Interviewer: The target is a cobalamin-binding protein from Bacillota.

Target sequence: MMGQKEELMGKLAEAVVEMDIAAVEAKCHEALEAGIPAFEAITDGLSAGMKKVGELWNNMEIFMPEVMGSVDAYYAGLKILKPEIKQNEKTSYLATVVMGTIWGDIHSVGKDVAIPVFEGENFKVIDLGLDVPVEKYIEAIKEHQADFVGLGTYMSETFLHVKDCVEEFKKAGIRDQVFVICGGPAVDSDFAKEMGADDAWNDAWEAVAGMKKLIAQHG

Starting minibinder: SKQRKKARVLSYVLLDLAKKNGLIPDTDDEKSDRNEFNNYLESYVMKSSDDMYKIEDEIYDKVSEKYGEDFFEKAYDDDGKLDKDKAKEYVKAL

This is the structural model for those sequences.
């Protein structure tokens, strides 16, 4: 018989998969009332749900709007749990990612899906928002000692912007301290590498797999 | 869940609408067609999640006006499998 904590975390994950905001909120409150550490409820409940969403996505069982519904449920739960993380609670991140969309790009959906997917895989995400000037990336990379910088690129014209960002990172002396990754529906690895980035992926779950490989190979 | 069933039916309706309007390819390769659809949504339709929900609401309103508010439930058979031909029928309301 599964323990009460394991059952509750399973129900929380299921509620995320089912896009059920009310159920997620109820199960998050139940977890706190049961004394489950908030960070643990995030990882074993909310993030476990997003991993299941990734399986459905990879198996072509759901569409992007369904992914967005699960993301909304995830954030509803995070709003309850994140403030309850106690100072002495163990938090362990695989890496720190500074991310935003590159200058001239205001598409938020891909970034907003990527954040909970990365957080669910124990990445600490610093979200700079949209249309981010290179100076803000540099400041955030230094401030947070980022392992990755994610450049959201959703338009073909971002080609020059990626190259420009990499050149500014070199001028600032930080290019070798951070992996530069690109995301977007039209990017590919060869294009990103030509522009001076380390790699690129078309979806958030592929990006997690790639980022883990980069850590393992260089860490 | 009822929310997920609704979202899935609306996604198929939008997919078929995009194919009919020539916005994405209509091929026998379902994986390729789904990738093109998701890219189209992300690049041209959904600058934000609010945009997607507005589009879903518009489709829901128009389809429900013709087929009833429970149209998305009727798209599933007795075994709980989605009838994709219902999505093609619902496009006619658009």
């Amino acid at each position: 018989m599964m323990g009460q904590k394991e059952e509750l975390m399973g129900k929380l994950a299921e509620a995320v998969v089912e896009m059920d905001i009310a159920a997620v909120e109820a199960k998050c409150h139940e977890a706190l009332e049961a004394g489950i550490p908030a960070f643990e409820a995030i990882t074993d409940g909310l993030s476990a749900g997003m991993k299941k969403v990734g399986e459905l996505w990879n198996n072509m069982e759901i569409f992007m709007p369904e992914v967005m519904g699960s993301v909304d449920a995830y954030y509803a739960g995070l709003k309850i749990l994140k403030p309850e993380i106690k100072q002495n609670e163990k938090t362990s991140y695989l890496a720190t990612v500074v991310m935003g969309t590159i200058w001239g790009d205001i598409h938020s959906v891909g970034k907003d899906v990527a954040i909970p997917v990365f957080e669910g895989e124990n990445f600490k995400v610093i979200d700079l928002g949209l249309d981010v000037p290179v100076e803000k990336y540099i400041e955030a990379i230094k401030e947070h000692q980022a392992d990755f910088v994610g450049l959201g690129t959703y338009m073909s014209e971002t080609f020059l912007h990626v190259k420009d960002c990499v050149e500014e990172f070199k001028k600032a002396g930080i290019r070798d301290q951070v992996f530069v990754i690109c995301g977007g529906p039209a990017v590919d690895s060869d294009f990103a590498k030509e522009m001076g980035a380390d790699d690129a992926w078309n979806d958030a779950w592929e990006a997690v797999a790639g980022m883990k490989k980069l850590i393992a190979q260089h860490g | 869940s009822k929310q997920r069933k609704k979202a899935r039916v609306l996604s198929y309706v939008l997919l078929d609408l995009a194919k009919k309007n020539g916005l994405i390819p209509d091929t026998d390769d379902e994986k390729s067609d789904r990738n093109e659809f998701n890219n189209y949504l992300e690049s041209y339709v959904m600058k934000s999640s609010d945009d997607m929900y507005k589009i879903e609401d518009e489709i829901y309103d128009k389809v429900s006006e013709k087929y009833g508010e429970d149209f998305f439930e009727k798209a599933y058979d007795d075994d709980g499998k989605l009838d994709k031909d219902k999505a093609k029928e619902y496009v006619k309301a658009l």

Designer: All structures and effects here are computed predictions, with no binding measurements behind them.

Interviewer: The first candidate changes the binder with Ser11Arg and Ser49Arg. Ser11 rests on target Phe63, while Ser49 grazes target Met68 and Val109. What happens?

Designer: The pair is expected to reduce affinity, so the parent stays. The arginines form salt bridges with target Glu66 and Asp72, but binder Arg4 and Arg8 lose polar contacts. Arg11 may simply displace its neighbours.

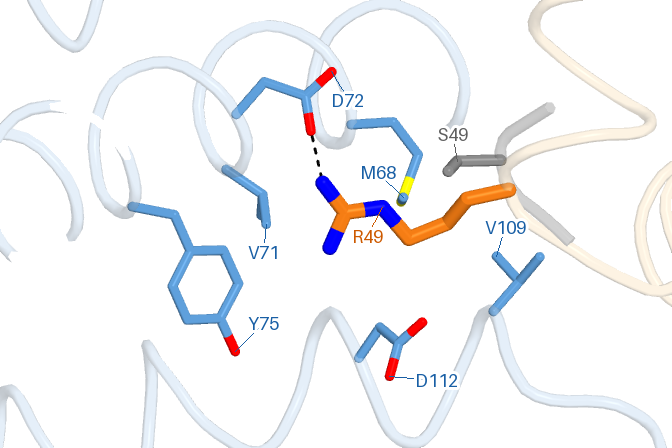
Ser49Arg near target Met68, Asp72 and Tyr75, with the old side chain gray, the new one orange and target residues blue. These views use one predicted model apiece and draw its polar contacts as dashes; the discussion ignores those that don't recur across predictions.

Interviewer: What about Glu30Trp with Phe37Val? Glu30 brushes target Met60, and Phe37 lies against target Phe63.

Designer: This too is expected to reduce affinity. Trp30 reaches both target residues, but Val37 loses steady contact and binder Arg34 gives up two hydrogen bonds, which may outweigh the gain.

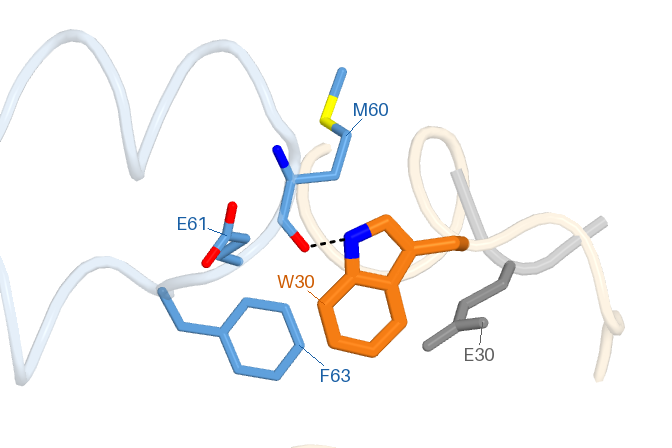
Glu30Trp beside target Met60, Glu61 and Phe63.

Interviewer: And Ser49Phe alone, at that lightly touching serine in helix 3?

Designer: It is expected to enhance affinity and becomes the parent. The ring contacts target Met68, Val71, Asp72, Val109, Asp112 and Val113, probably burying a largely hydrophobic patch that serine leaves uncovered.

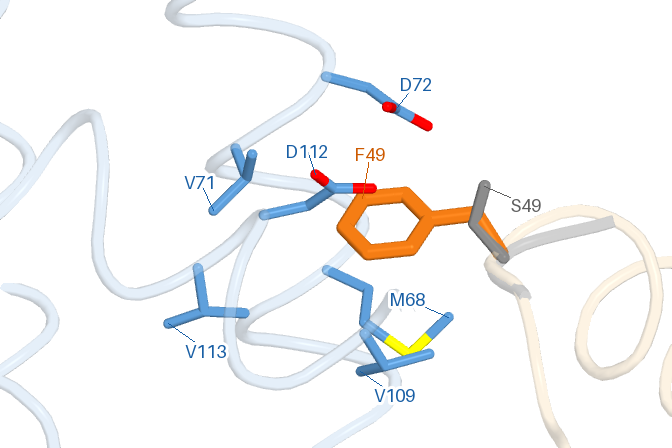
Ser49Phe among target Met68, Val71, Val109 and Val113.

Interviewer: Next is Arg4Leu, in helix 1. Arg4 hydrogen-bonds to the target's Val17 backbone and pairs with its Glu18 and Glu66.

Designer: Expected affinity holds level, and the parent remains. Leucine lies against target Met19 and Glu66, so packing may compensate for the exposed salt bridges.

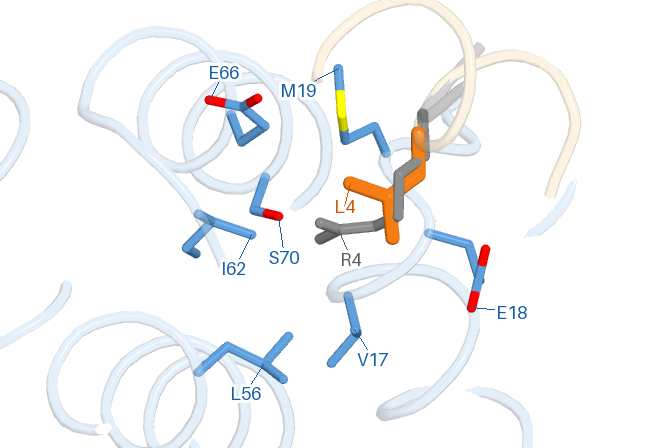
Arg4Leu near target Glu18, Met19 and Glu66.

Interviewer: How about Gln3Ala and Tyr12Trp? Gln3 skims target Glu18, Met19 and Asp20, and Tyr12 meets target Phe63.

Designer: Little difference in affinity is expected, and neither is kept. Ala3 still grazes Met19, and Trp12 apparently does the same job as tyrosine.

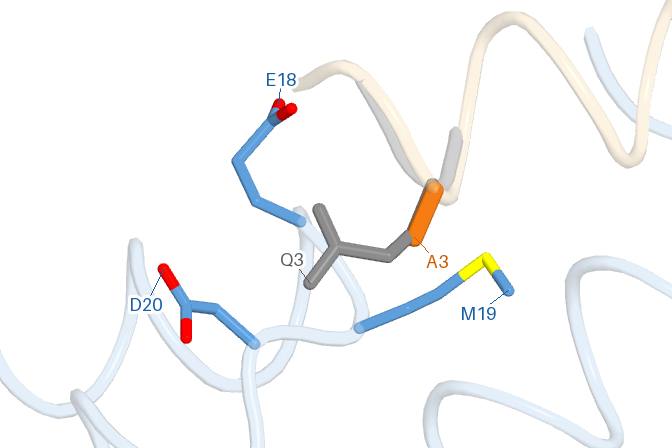
Gln3Ala beside target Glu18, Met19 and Asp20.

Interviewer: Now Arg4Val joins Arg34Leu. Arg34, in helix 2, touches target Met60 and Phe63 and hydrogen-bonds to the target backbone at Met60 and Ile62.

Designer: Together they are expected to reduce affinity. Both new residues pack against the target, but the arginines' polar contacts vanish. Since position 4 tolerates leucine, I suspect position 34, though neither change is isolated.

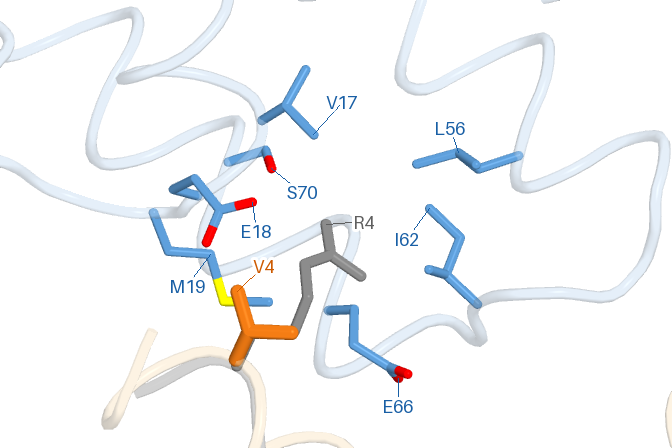
Arg4Val near target Val17, Glu18 and Met19.

Interviewer: What of Arg34His with Glu56Phe? Glu56 makes only glancing contact with target Pro65.

Designer: Here the changes are expected to enhance affinity, and both carry forward. His34 keeps the packing and the Ile62 hydrogen bond while adding target Trp57, and Phe56 settles on Pro65. Rings plausibly suit both nonpolar surfaces, but the credit cannot be divided.

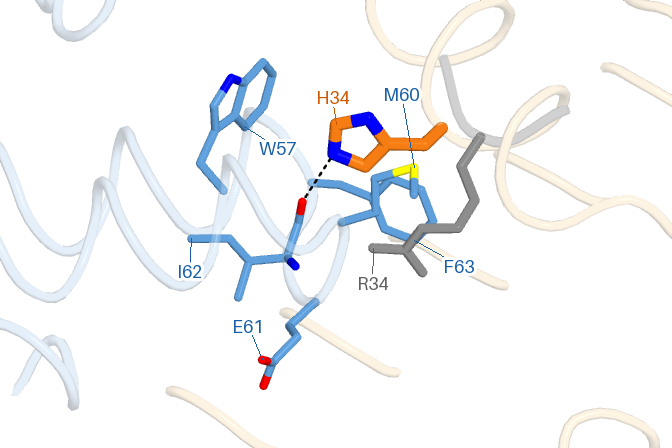
Arg34His beside target Trp57, Met60, Ile62 and Phe63.

Interviewer: Then His34Phe and Tyr53Phe? His34 has the contacts you describe, and Tyr53 hydrogen-bonds to target Asp72.

Designer: Affinity is expected to stay about the same, so the parent stands. Both hydrogen bonds go, yet Phe34 keeps its packing and Phe53 touches target Met68 and Asp72. The rings seem to matter more than their polar atoms.

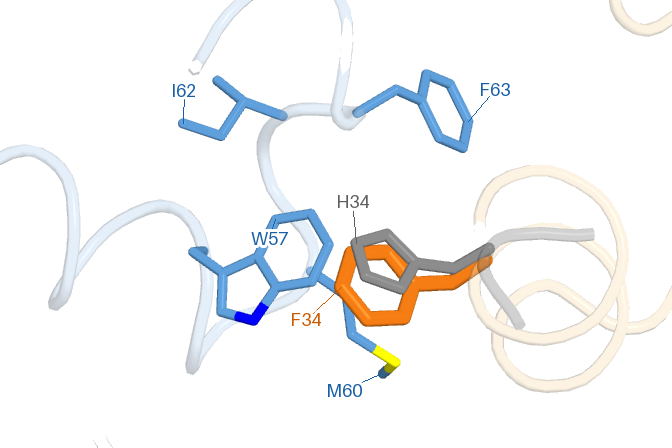
His34Phe against target Trp57, Met60 and Phe63.

Interviewer: Consider Arg8Gln with Phe37Ile. Arg8 bonds to the target's Glu61 backbone and pairs with its Glu66, and Phe37 still meets target Phe63.

Designer: No real shift in affinity is expected, and the parent is retained. Gln8 preserves the backbone bond and Ile37 still reaches Phe63, which suggests the salt bridge is dispensable.

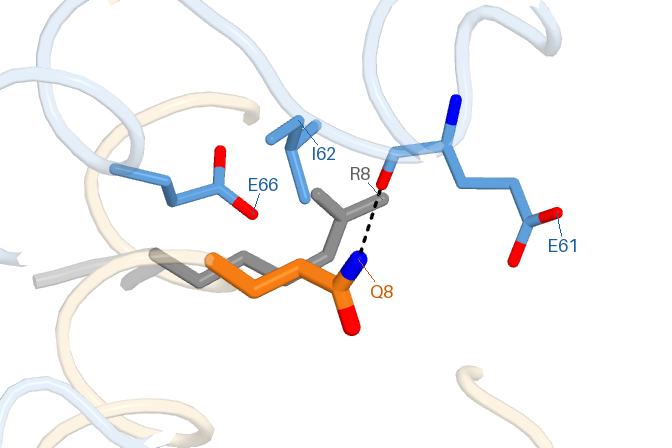
Arg8Gln near target Glu61, Ile62 and Glu66.

Interviewer: And Leu15Ala with Ser43Gly? Leu15 hardly reaches target Phe63, while Ser43 hydrogen-bonds to target His107 and the target's Tyr154 backbone.

Designer: That candidate is expected to reduce affinity. Ala15 has no steady contact, and Gly43 keeps only its backbone bond to His107. Losing the serine hydroxyl may hurt, and glycine could also loosen the helix.

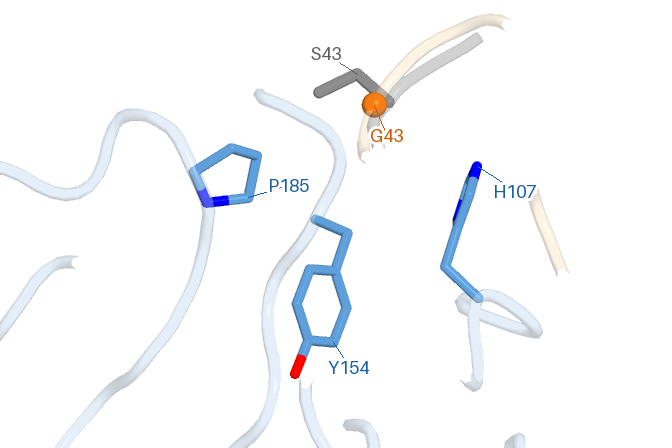
Ser43Gly beside target His107, Tyr154 and Pro185.

Interviewer: What follows from Ser1Tyr and Phe49Leu? Ser1 hydrogen-bonds to target Glu18, and Phe49 covers the patch around target Met68 and Val109.

Designer: They are expected to reduce affinity sharply. Tyr1 lets go of Glu18, and Leu49 retains only target Met68 and Asp72. Weakening two separate anchors may explain the size of the drop.

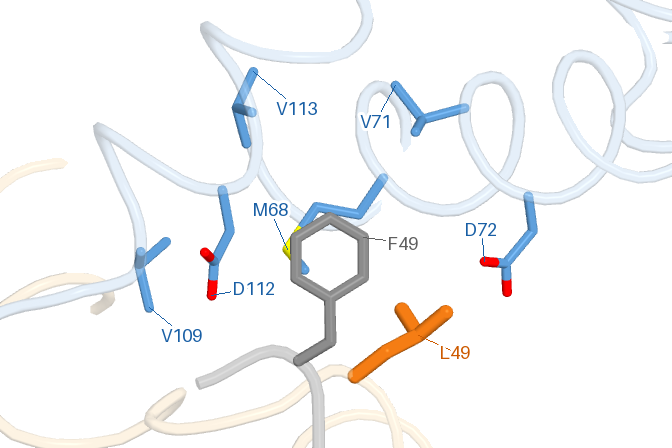
Phe49Leu among target Met68, Asp72, Val109 and Val113.

Interviewer: And Phe49Gln by itself, on that same patch?

Designer: It is also expected to reduce affinity. Glutamine touches target Met68 and hydrogen-bonds to target Asp72, but misses the valines. One polar bond apparently cannot replace the ring's broad coverage.

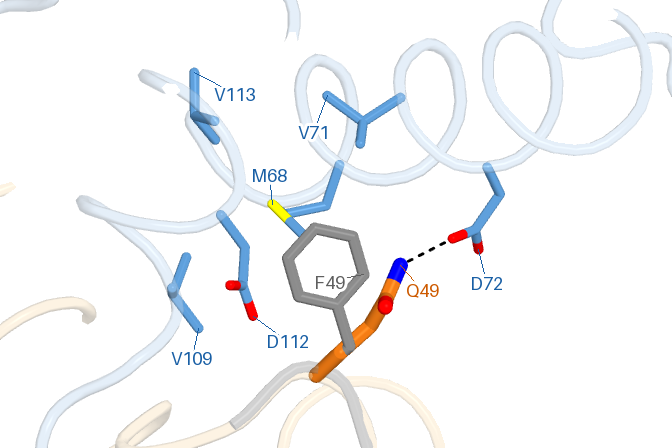
Phe49Gln near target Met68, Val71, Asp72 and Val109.

Interviewer: How do Lys31Leu and Glu42Leu fare? Lys31 leans on target Met60, and Glu42 on target Met64 and Pro185.

Designer: Expected affinity is essentially unchanged, and neither is adopted. The leucines keep those contacts and Leu42 adds target Val109, but binder His34 loses its hold on target Ile62 and Phe63. The effects may cancel.

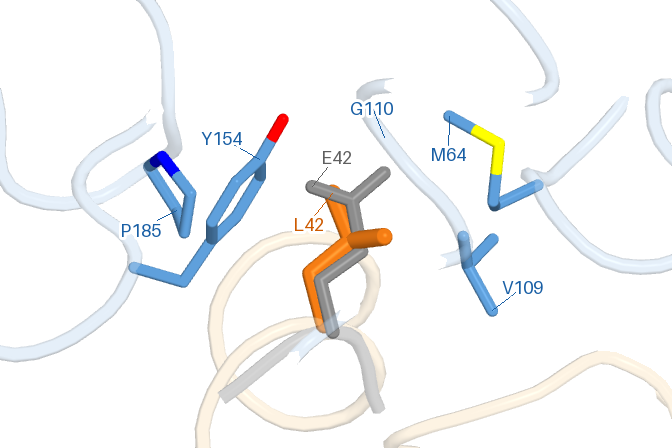
Glu42Leu beside target Met64, Val109 and Pro185.

Interviewer: Take Phe37Thr with Met52Phe. Phe37 sits on target Phe63, and Met52 on target Pro65 and Met68.

Designer: This pairing is expected to reduce affinity greatly. Both replacements keep the same partners, so the contacts don't explain it. Threonine may be too small and polar, or phenylalanine too rigid for the space.

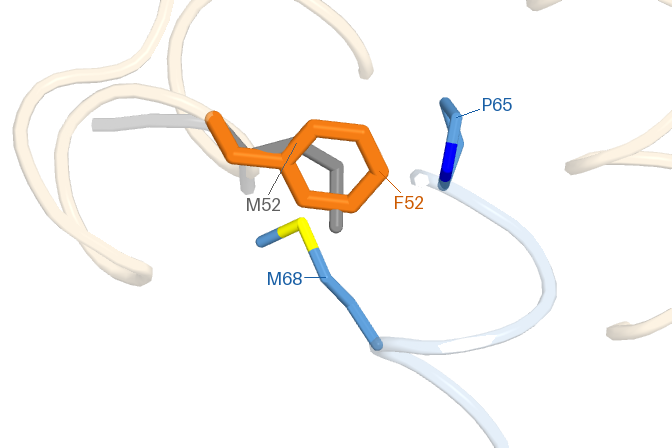
Met52Phe against target Pro65 and Met68.

Interviewer: What about Ser11Thr and Asn39Ile? Ser11 touches target Phe63, and Asn39 touches target Pro185.

Designer: These are expected to enhance affinity, giving a new parent. Thr11 adds target Pro65, and Ile39 adds target Ala186. A little more nonpolar bulk probably fits these surfaces, though either change could be responsible.

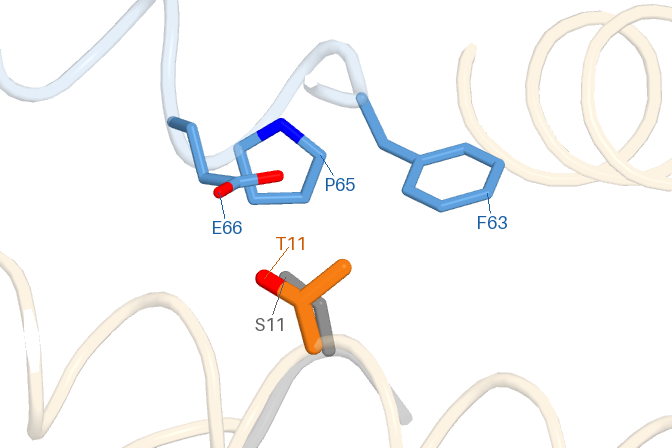
Ser11Thr near target Phe63, Pro65 and Glu66.

Interviewer: And His34Asp with Ile39Val? His34 spans target Trp57, Met60, Ile62 and Phe63, while Ile39 covers target Pro185 and Ala186.

Designer: The combination is expected to reduce affinity. Asp34 keeps only Phe63, and Val39 only Pro185. Both seem too short, and a negative charge probably suits that hydrophobic surface poorly.

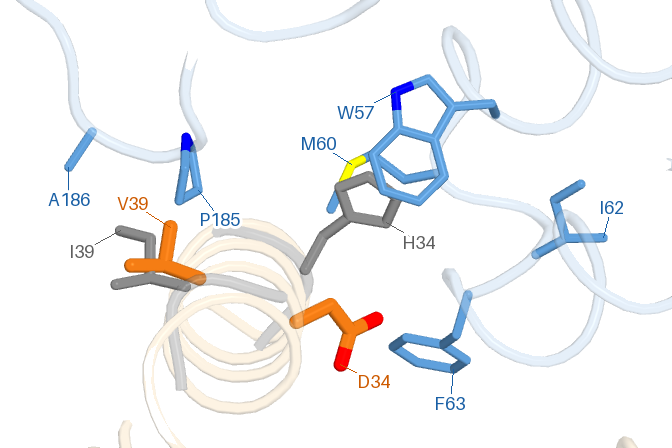
His34Asp and Ile39Val with target Trp57, Met60, Phe63, Pro185 and Ala186.

Interviewer: Which design comes out best?

Designer: The one carrying Ser11Thr, Arg34His, Asn39Ile, Ser49Phe and Glu56Phe. It is expected to enhance affinity greatly over the start, with a confidently predicted interface.

Final sequence: SKQRKKARVLTYVLLDLAKKNGLIPDTDDEKSDHNEFNIYLESYVMKSFDDMYKIFDEIYDKVSEKYGEDFFEKAYDDDGKLDKDKAKEYVKAL

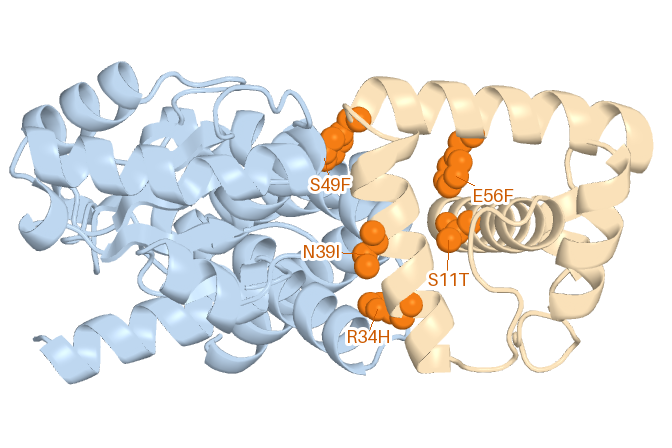
The whole final complex, with the target pale blue, the binder pale orange and the changed side chains as orange spheres.

Interviewer: So what does this target want from a binder?

Designer: The predictions favor well-fitted nonpolar packing. The clearest case is phenylalanine at binder position 49, over target Met68, Val71, Val109 and Val113. They also favor a ring at 34 against target Trp57, Met60 and Phe63, and a sizeable hydrophobe at 37. Thr11, Met52 and Phe56 around target Pro65, and Ile39 on target Pro185 and Ala186, belong to the best design, though their effects are seen only in pairs. The hydrogen-bonding serines at binder positions 1 and 43 look worth keeping, with the same caveat.

The predictions argue against trading rings for small or polar side chains at 34, 37 and 49, and against relying on extra salt bridges. Added bulk seems to help only where it fits and preserves the neighbouring contacts.